Client: The target is a head decoration protein from Lactobacillales: MSEMRTFGATTQILAFVEPQVSVSVIVAAGDVQANAQGHKIIPAGTPVGGADNVLEEDGSKQVAVATDATARGVLLHDVDVTSGQGNGTMLIFGFVNLNRIPNVTIPDAVKTALDGKVTFLARN

My starting design is a 65-residue minibinder: SDSDELKKALKKLKRQIKRLKRRMKDGYNTNRSVQRYYRRIYRQLKRAYRILKRLLEEEDDDDDQ

Predicted complex (target, then binder):
Amino acid sequence: MSEMRTFGATTQILAFVEPQVSVSVIVAAGDVQANAQGHKIIPAGTPVGGADNVLEEDGSKQVAVATDATARGVLLHDVDVTSGQGNGTMLIFGFVNLNRIPNVTIPDAVKTALDGKVTFLARN
Amino acid sequence: SDSDELKKALKKLKRQIKRLKRRMKDGYNTNRSVQRYYRRIYRQLKRAYRILKRLLEEEDDDDDQ
Repeated sequence: MSEMRTFGATTQILAFVEPQVSVSVIVAAGDVQANAQGHKIIPAGTPVGGADNVLEEDGSKQVAVATDATARGVLLHDVDVTSGQGNGTMLIFGFVNLNRIPNVTIPDAVKTALDGKVTFLARN
Repeated sequence: SDSDELKKALKKLKRQIKRLKRRMKDGYNTNRSVQRYYRRIYRQLKRAYRILKRLLEEEDDDDDQ
């Protein structure tokens, strides 16, 4: 159980471990529904974004789930947002294996917004 | 193909680095914390560029003449 935290999720979603560039972010809960245990979890691979200056200093900027051109990256690991927000790591450049995020849908608008920054590949 | 996606990413990464360097030079923000953050991202993107070039060289080795 304890081994399933950040390590597994980060390694699991990337098609290439390197190169990658990521930043710390605060992730808003938005409309996420609580699971059977009462936790609100935004899964690894979920696109996130917001205002144009979301990449400003120290990673204290808030992002939210993005399904359109406001996407600026994707989460490297699951984020618990039960309290209304949670600490996350947003991939801003790198290669994601779509076969490792079967529970996440990447809309075409997001793929376009992230084109050449975050690349979505299907890998074994 | 993966090679095509990697080449596209390399080209766009180079553009992203150039844009960030210009923003840093133009004094986008004089706050030291923001300047330090941009410098950190700039270095990480440049490192990513070097790694991606090497990855493309490894993918191209099989058909090199």

Where does it sit?

Consultant: Its two helices lie against a hydrophobic strand surface that includes the target's Val21, Val23, Phe93 and Phe95. Around it are target loops carrying Phe16, Glu18 and Pro19, Leu55 to Gly59, and Asp115 to Lys117. All structures and outcomes here are computed, with no experimental check. Each variant is compared with the template, meaning the best binder so far.

Client: The binder's Leu6, in the first helix, rests on the target's Phe16 and Phe95. Does the L6I variant lose affinity?

Consultant: Yes, predicted affinity is lost, so the template stays. Ile6 keeps Phe16 but leaves Phe95. Isoleucine branches next to the backbone, which may keep it from reaching that ring.

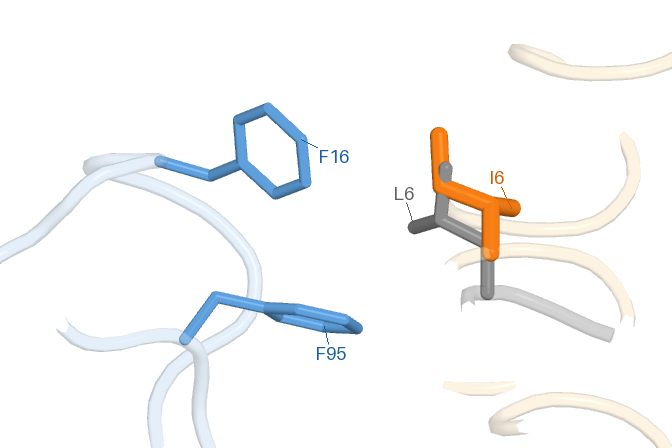
L6I beside Phe16 and Phe95, with the old side chain gray, the new one orange and target residues blue. Throughout, dashed lines are the polar contacts of just the one model drawn; only those that persist from model to model count as bonds in the text.

Client: Leu45, in the second helix, sits against the target's Val21. Is L45M bad news for binding?

Consultant: Yes, predicted binding suffers badly, and no reliable pose emerges. Methionine is also hydrophobic, so shape may be the issue, but there are no contacts to confirm that.

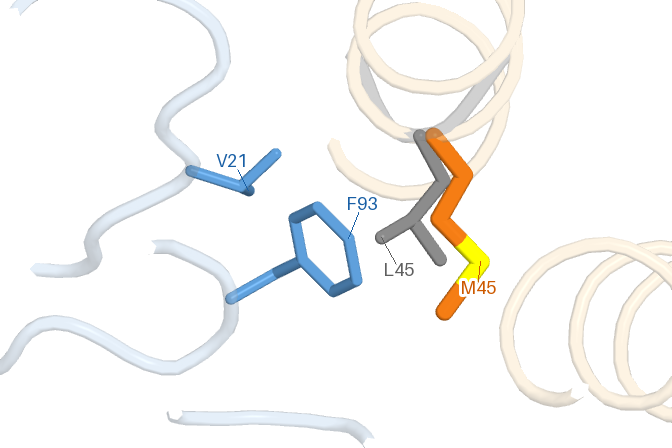
L45M laid onto the template's pose, near the target's Val21 and Phe93.

Client: Glu5 touches the target's Thr119 and Leu121, Arg47 forms a salt bridge with Glu18, and Leu52 meets Phe93 and Phe95. Suppose E5Q+R47K+L52I were present. Would this be a poorer binder?

Consultant: Yes, a poorer one is predicted. Gln5 keeps only Thr119, Lys47 hardly reaches Glu18, and Ile52 trades Phe95 for Pro19. Any of those losses could be responsible.

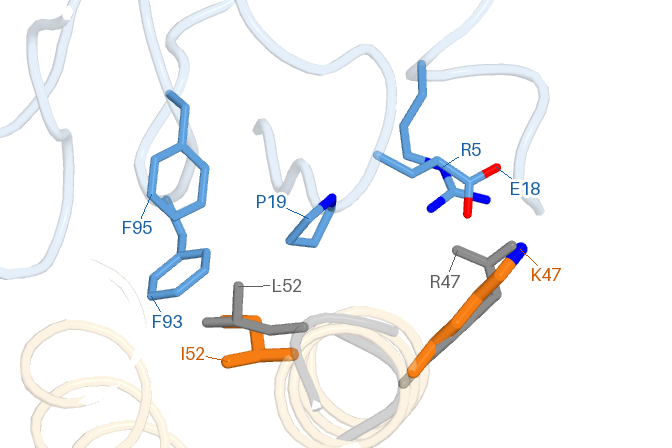
L52I and R47K with the target's Glu18, Pro19, Phe93 and Phe95.

Client: Leu6 lies on the target's Phe16 and Phe95, while the binder's Glu59 has no stable contact. Does L6K+E59P lose affinity?

Consultant: Yes, a great deal in the prediction, with no dependable placement. Lysine would bring charge against aromatic rings, and proline could disturb the second helix's end. Their effects can't be separated.

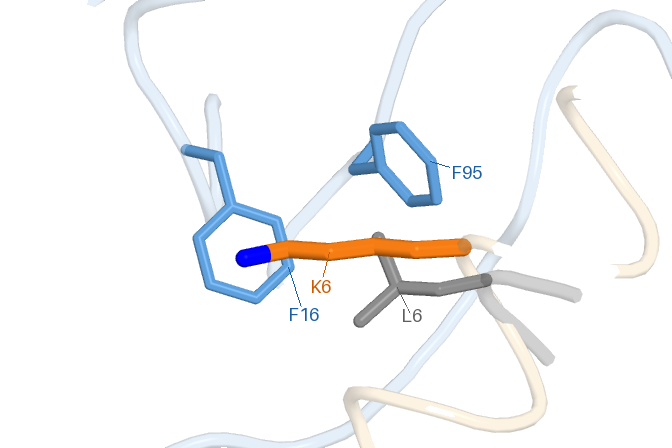
L6K beside the target's Phe16 and Phe95.

Client: Besides Leu6, Leu52 also touches the target's Phe95, as well as Phe93, and the binder's Leu55 grazes Phe16, Glu18 and Pro19. Is L6D+L52M+L55N bad news?

Consultant: Yes, modelled binding falls sharply and the pose is uncertain. Burying aspartate against phenylalanines would be costly because it must shed water, though the other changes may contribute.

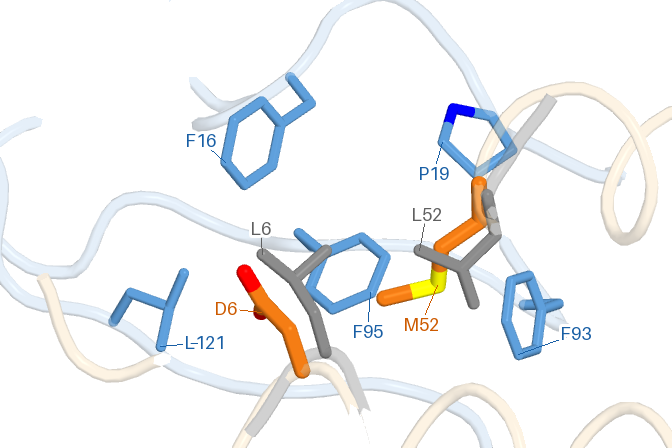
L6D and L52M laid onto the template's pose, near the target's Phe16, Phe93 and Phe95.

Client: Asp2 pairs with the target's Arg123, Ala9 sits on Phe93 and Phe95, and Gln16 brushes Phe93 and Lys117. With D2Q+A9V+Q16M, would the binder be poorer?

Consultant: Yes, much poorer by prediction, with no settled pose. Valine may crowd the rings where alanine fits, but the charge for the salt bridge goes too, so the cause is open.

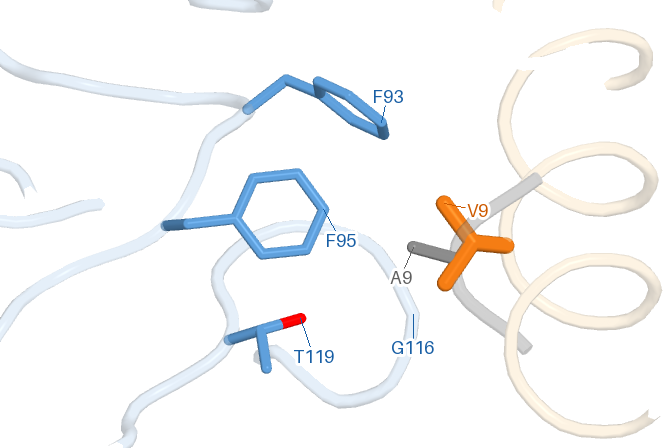
A9V with the target's Phe93, Phe95, Gly116 and Thr119.

Client: Leu13 leans on the target's Phe93, and Tyr38 just reaches its Leu55 and Glu56. Does L13A+Y38F lose affinity?

Consultant: Yes, computed affinity drops, and the pose is doubtful. Alanine probably leaves Phe93 less covered, while phenylalanine lacks the hydroxyl that could hydrogen-bond to the loop. Either might matter.

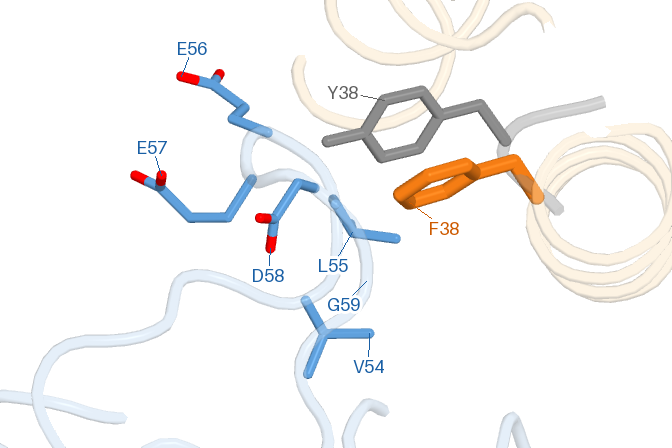
Y38F beside the target's loop from Val54 to Gly59.

Client: Back to Leu6, against the target's Phe16 and Phe95. Is L6M bad news?

Consultant: No, good news: predicted binding rises, and this becomes the template. Met6 lies on Phe95, and in later models on Phe16 too. A flexible, unbranched hydrophobic chain may settle onto Phe95 more easily, whereas isoleucine loses that ring.

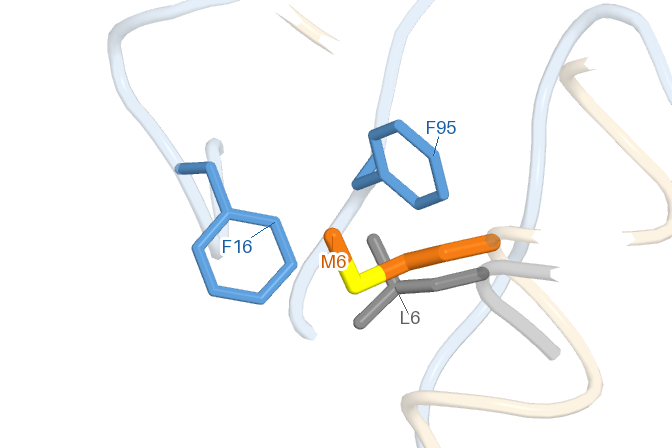
L6M beside the target's Phe16 and Phe95.

Client: In this template Lys12 touches the target's Gly116, and Tyr28, in the binder's loop, has no lasting contact. Suppose we add K12E+Y28N. Is the binder poorer?

Consultant: No, it is predicted to be better, and both changes join the template. Glu12 meets Gly116 and Lys117, and the binder's Lys8 now nestles against Asp115 and Gly116, although Tyr38 lets go of Glu56. Removing a positive charge near Lys117 plausibly helps. Asn28 makes no steady contact, but an indirect effect remains possible.

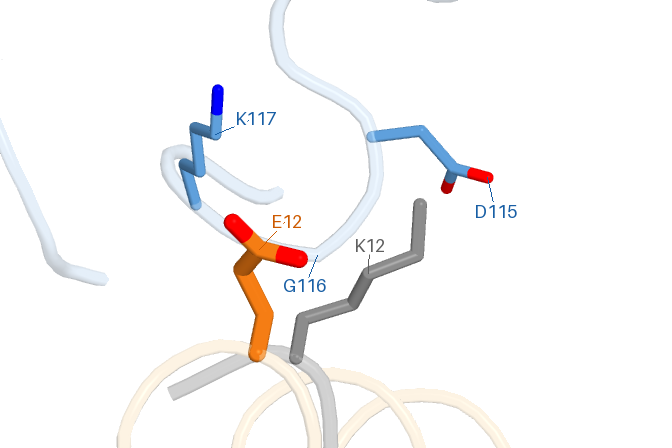
K12E with the target's Asp115, Gly116 and Lys117.

Client: Lys8 lies along the target's Gly116 and salt-bridges Asp115, Tyr37 rests on Glu57 and Asp58, and Ile51 on Glu18 and Pro19. Does K8Y+Y37H+I51N lose affinity?

Consultant: No, predicted affinity is about preserved, so the template stands. Tyr8 hydrogen-bonds to Asp115 and Asn51 to Glu18, while His37 only skims Val23 and Leu55. The binder's Arg47 loses its salt bridge, so gains and losses may cancel.

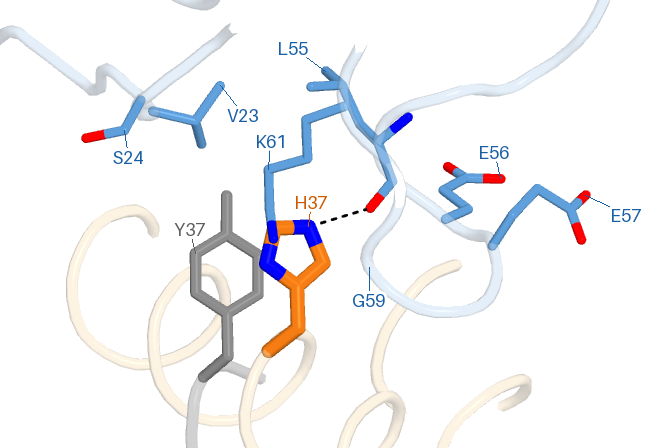
Y37H near the target's Val23, Ser24, Leu55, Glu56 and Glu57.

Client: Leu13 covers the target's Phe93, and Ile51 touches Glu18 and Pro19. Is L13Q+I51R bad news?

Consultant: Yes, predicted binding suffers heavily. Gln13 and Arg51 keep the same partners, so the contacts alone don't explain it. A polar amide may be a poor cover for Phe93, or arginine may fit badly beside Pro19.

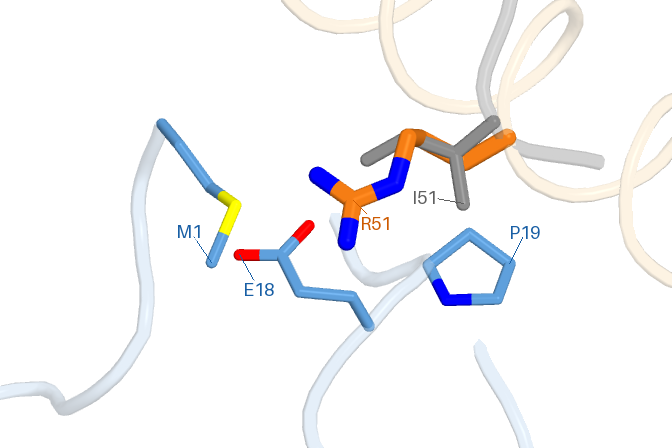
I51R with the target's Met1, Glu18 and Pro19.

Client: Glu12 meets the target's Gly116 and Lys117, and Leu45 meets Val21. Would E12Q+L45F make a poorer binder?

Consultant: No, it is expected to be about as good, and the template is unchanged. Gln12 keeps both neighbours, and Phe45 adds Ile92 to Val21. Position 12 may not need a negative charge, unless the phenylalanine masks a loss.

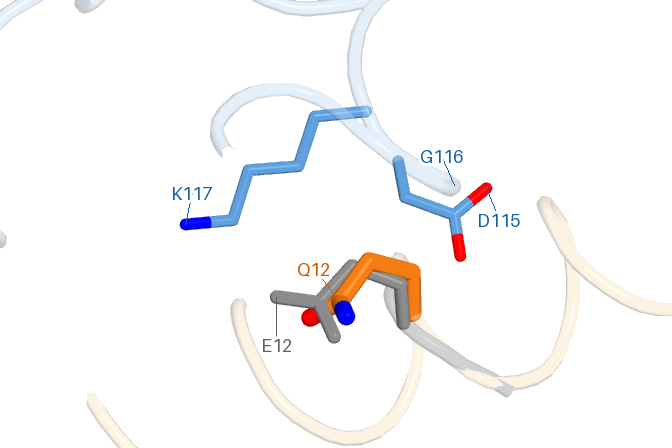
E12Q with the target's Asp115, Gly116 and Lys117.

Client: Ala9 sits against the target's Phe93 and Phe95. Does A9N lose affinity?

Consultant: Yes, the predicted loss is large, and no trustworthy pose remains. This change stands alone, so position 9 is clearly sensitive. Asparagine is bigger and polar, and the valine variant also fares badly, suggesting little room over those rings.

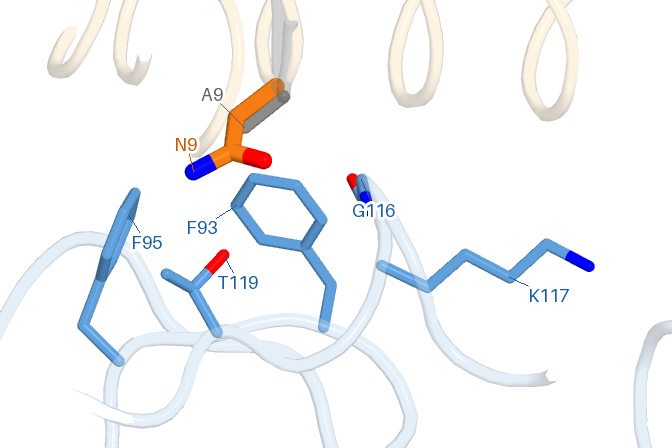
A9N laid onto the template's pose, near the target's Phe93, Phe95 and Gly116.

Client: Met6 touches the target's Phe16 and Phe95, Tyr37 touches Glu57 and Asp58, and Ala48 touches Phe93. Is M6A+Y37A+A48V bad news?

Consultant: Yes, modelled binding is far weaker, without a credible pose. The alanines remove packing surface, while valine adds bulk against Phe93. None can be blamed individually.

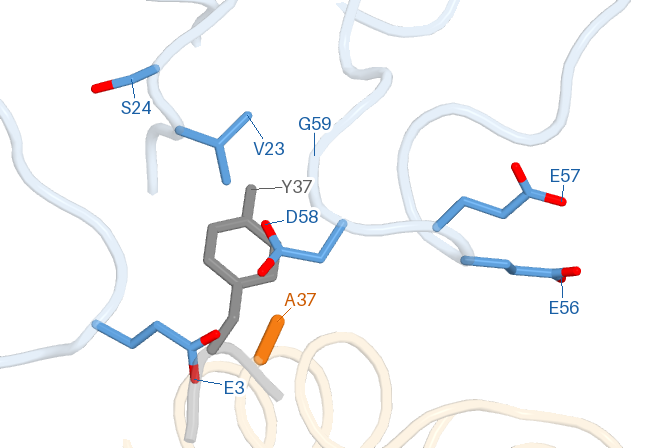
Y37A near the target's Val23, Ser24 and Glu56 to Gly59.

Client: Ile41, in the second helix, rests on the target's Val23. Suppose I41E were present. Would the binder be poorer?

Consultant: Yes, far poorer in the prediction, and it can't be placed with confidence. Glutamate probably puts an unpaired charge on a hydrophobic strand, close to the target's acidic loop.

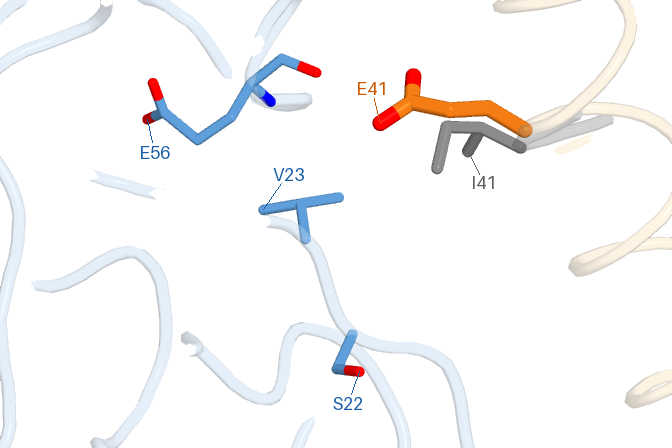
I41E laid onto the template's pose, near the target's Ser22, Val23 and Glu56.

Client: Arg19 is near the target's like-charged Lys117, Arg23 grazes Glu57, and Tyr37 lies on Glu57 and Asp58. Does R19Q+R23H+Y37R lose affinity?

Consultant: No, it gains predicted affinity, and all three changes enter the template. Gln19 meets the target's Leu55 and His23 its Glu56. Arg37 hydrogen-bonds to the Ser24 backbone and lies along Asp58 and Gly59. The binder's Tyr38 and Gln44 also gain backbone hydrogen bonds, to Glu56 and Ser22. Less repulsion at Lys117 and a positive charge by the acidic loop could both help, but the credit belongs to the set.

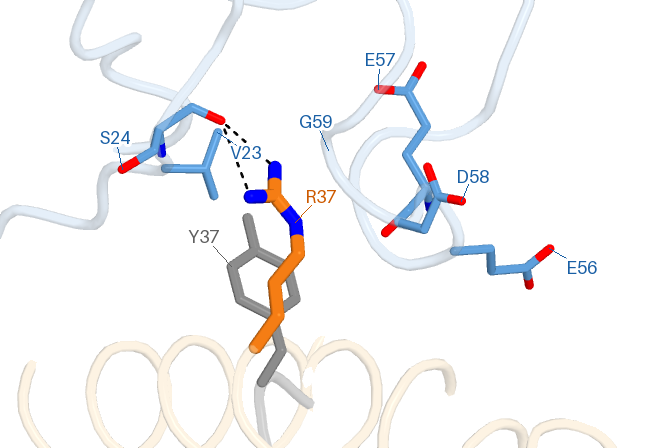
Y37R with the target's Val23, Ser24 and Glu56 to Gly59.

Client: Tyr38 now hydrogen-bonds to the target's Glu56 backbone, Ile41 sits on Val23, and Ile51 on Glu18 and Pro19. Is Y38A+I41W+I51K bad news?

Consultant: Yes, computed binding drops steeply. Ala38 loses its hold, Trp41 shifts to Val21, Leu55 and Ile92, and Lys51 keeps the old partners. The binder's Gln16, Gln19 and Leu20 all leave the target's Leu55, perhaps displaced by the bulky tryptophan, though no change is isolated.

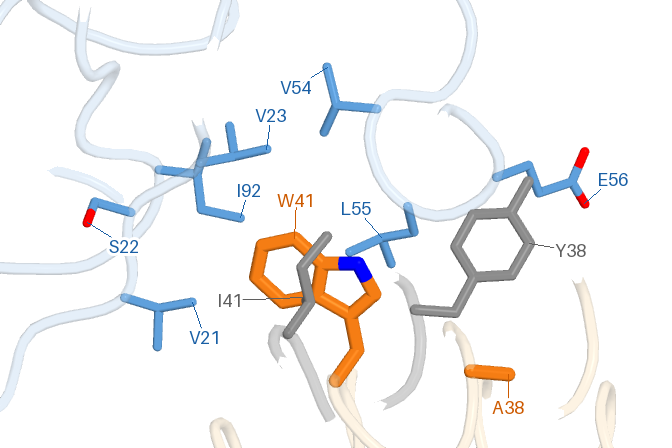
I41W and Y38A with the target's Val21, Val23, Leu55, Glu56 and Ile92.

Client: Val34 touches the target's Asp58, and Leu45 touches Val21. Would V34M+L45F make a poorer binder?

Consultant: Yes, a poorer one is predicted, and the template stays. Met34 spreads over Glu56 to Asp58, and Phe45 adds the target's Leu55 and Ile92, but the binder's Gln19 leaves Leu55 and Lys8 loses packing on Asp115. Phe45 also appears in a neutral variant, so the cost may come from Met34 or from crowding in this newer template.

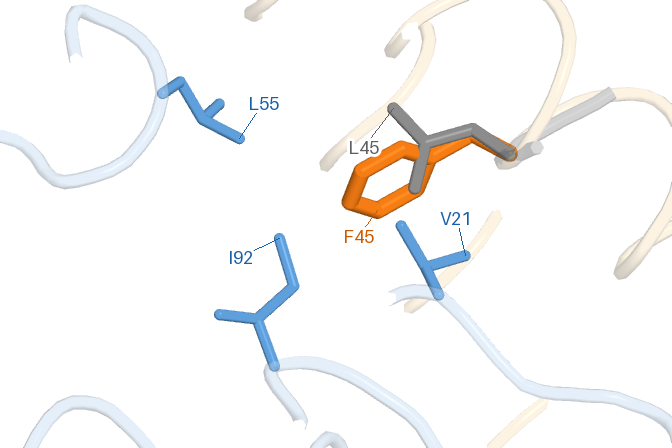
L45F with the target's Val21, Leu55 and Ile92.

Client: Which design comes out best?

Consultant: The one carrying L6M+K12E+R19Q+R23H+Y28N+Y37R, predicted to bind far better than the start, with a confidently modelled interface: SDSDEMKKALKELKRQIKQLKRHMKDGNNTNRSVQRRYRRIYRQLKRAYRILKRLLEEEDDDDDQ

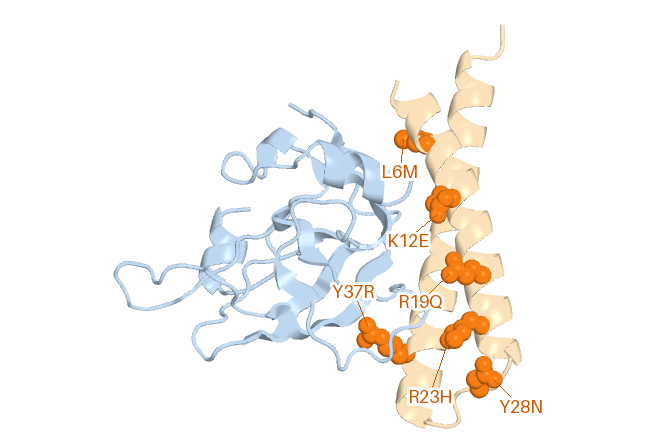
The final complex, with the target pale blue, the binder pale orange and side chains that differ from the start as orange spheres.

Client: So what does this target want from a binder?

Consultant: The predictions favor a closely fitted hydrophobic core. On the binder, that means flexible Met6 over the target's Phe16 and Phe95, small Ala9 and Ala48 with Leu13 against Phe93, Leu52 on Phe95, and Ile41 and Leu45 on Val23 and Val21. The single changes argue against isoleucine at 6, asparagine at 9, glutamate at 41 and methionine at 45. Bulkier side chains that add contacts bring no predicted gain in these variants.

Around the core, they favor polar residues matched to the target: Asp2 with Arg123, Lys8 with Asp115, Arg47 with Glu18, and Arg37, Tyr38 and Gln44 hydrogen-bonding to its backbone. They also lean toward acidic or neutral residues at 12, glutamine at 19 and histidine at 23, and away from lysine or arginine at 51. These preferences at the rim are less certain, because they rest on observed contacts in the models and on changes made in groups.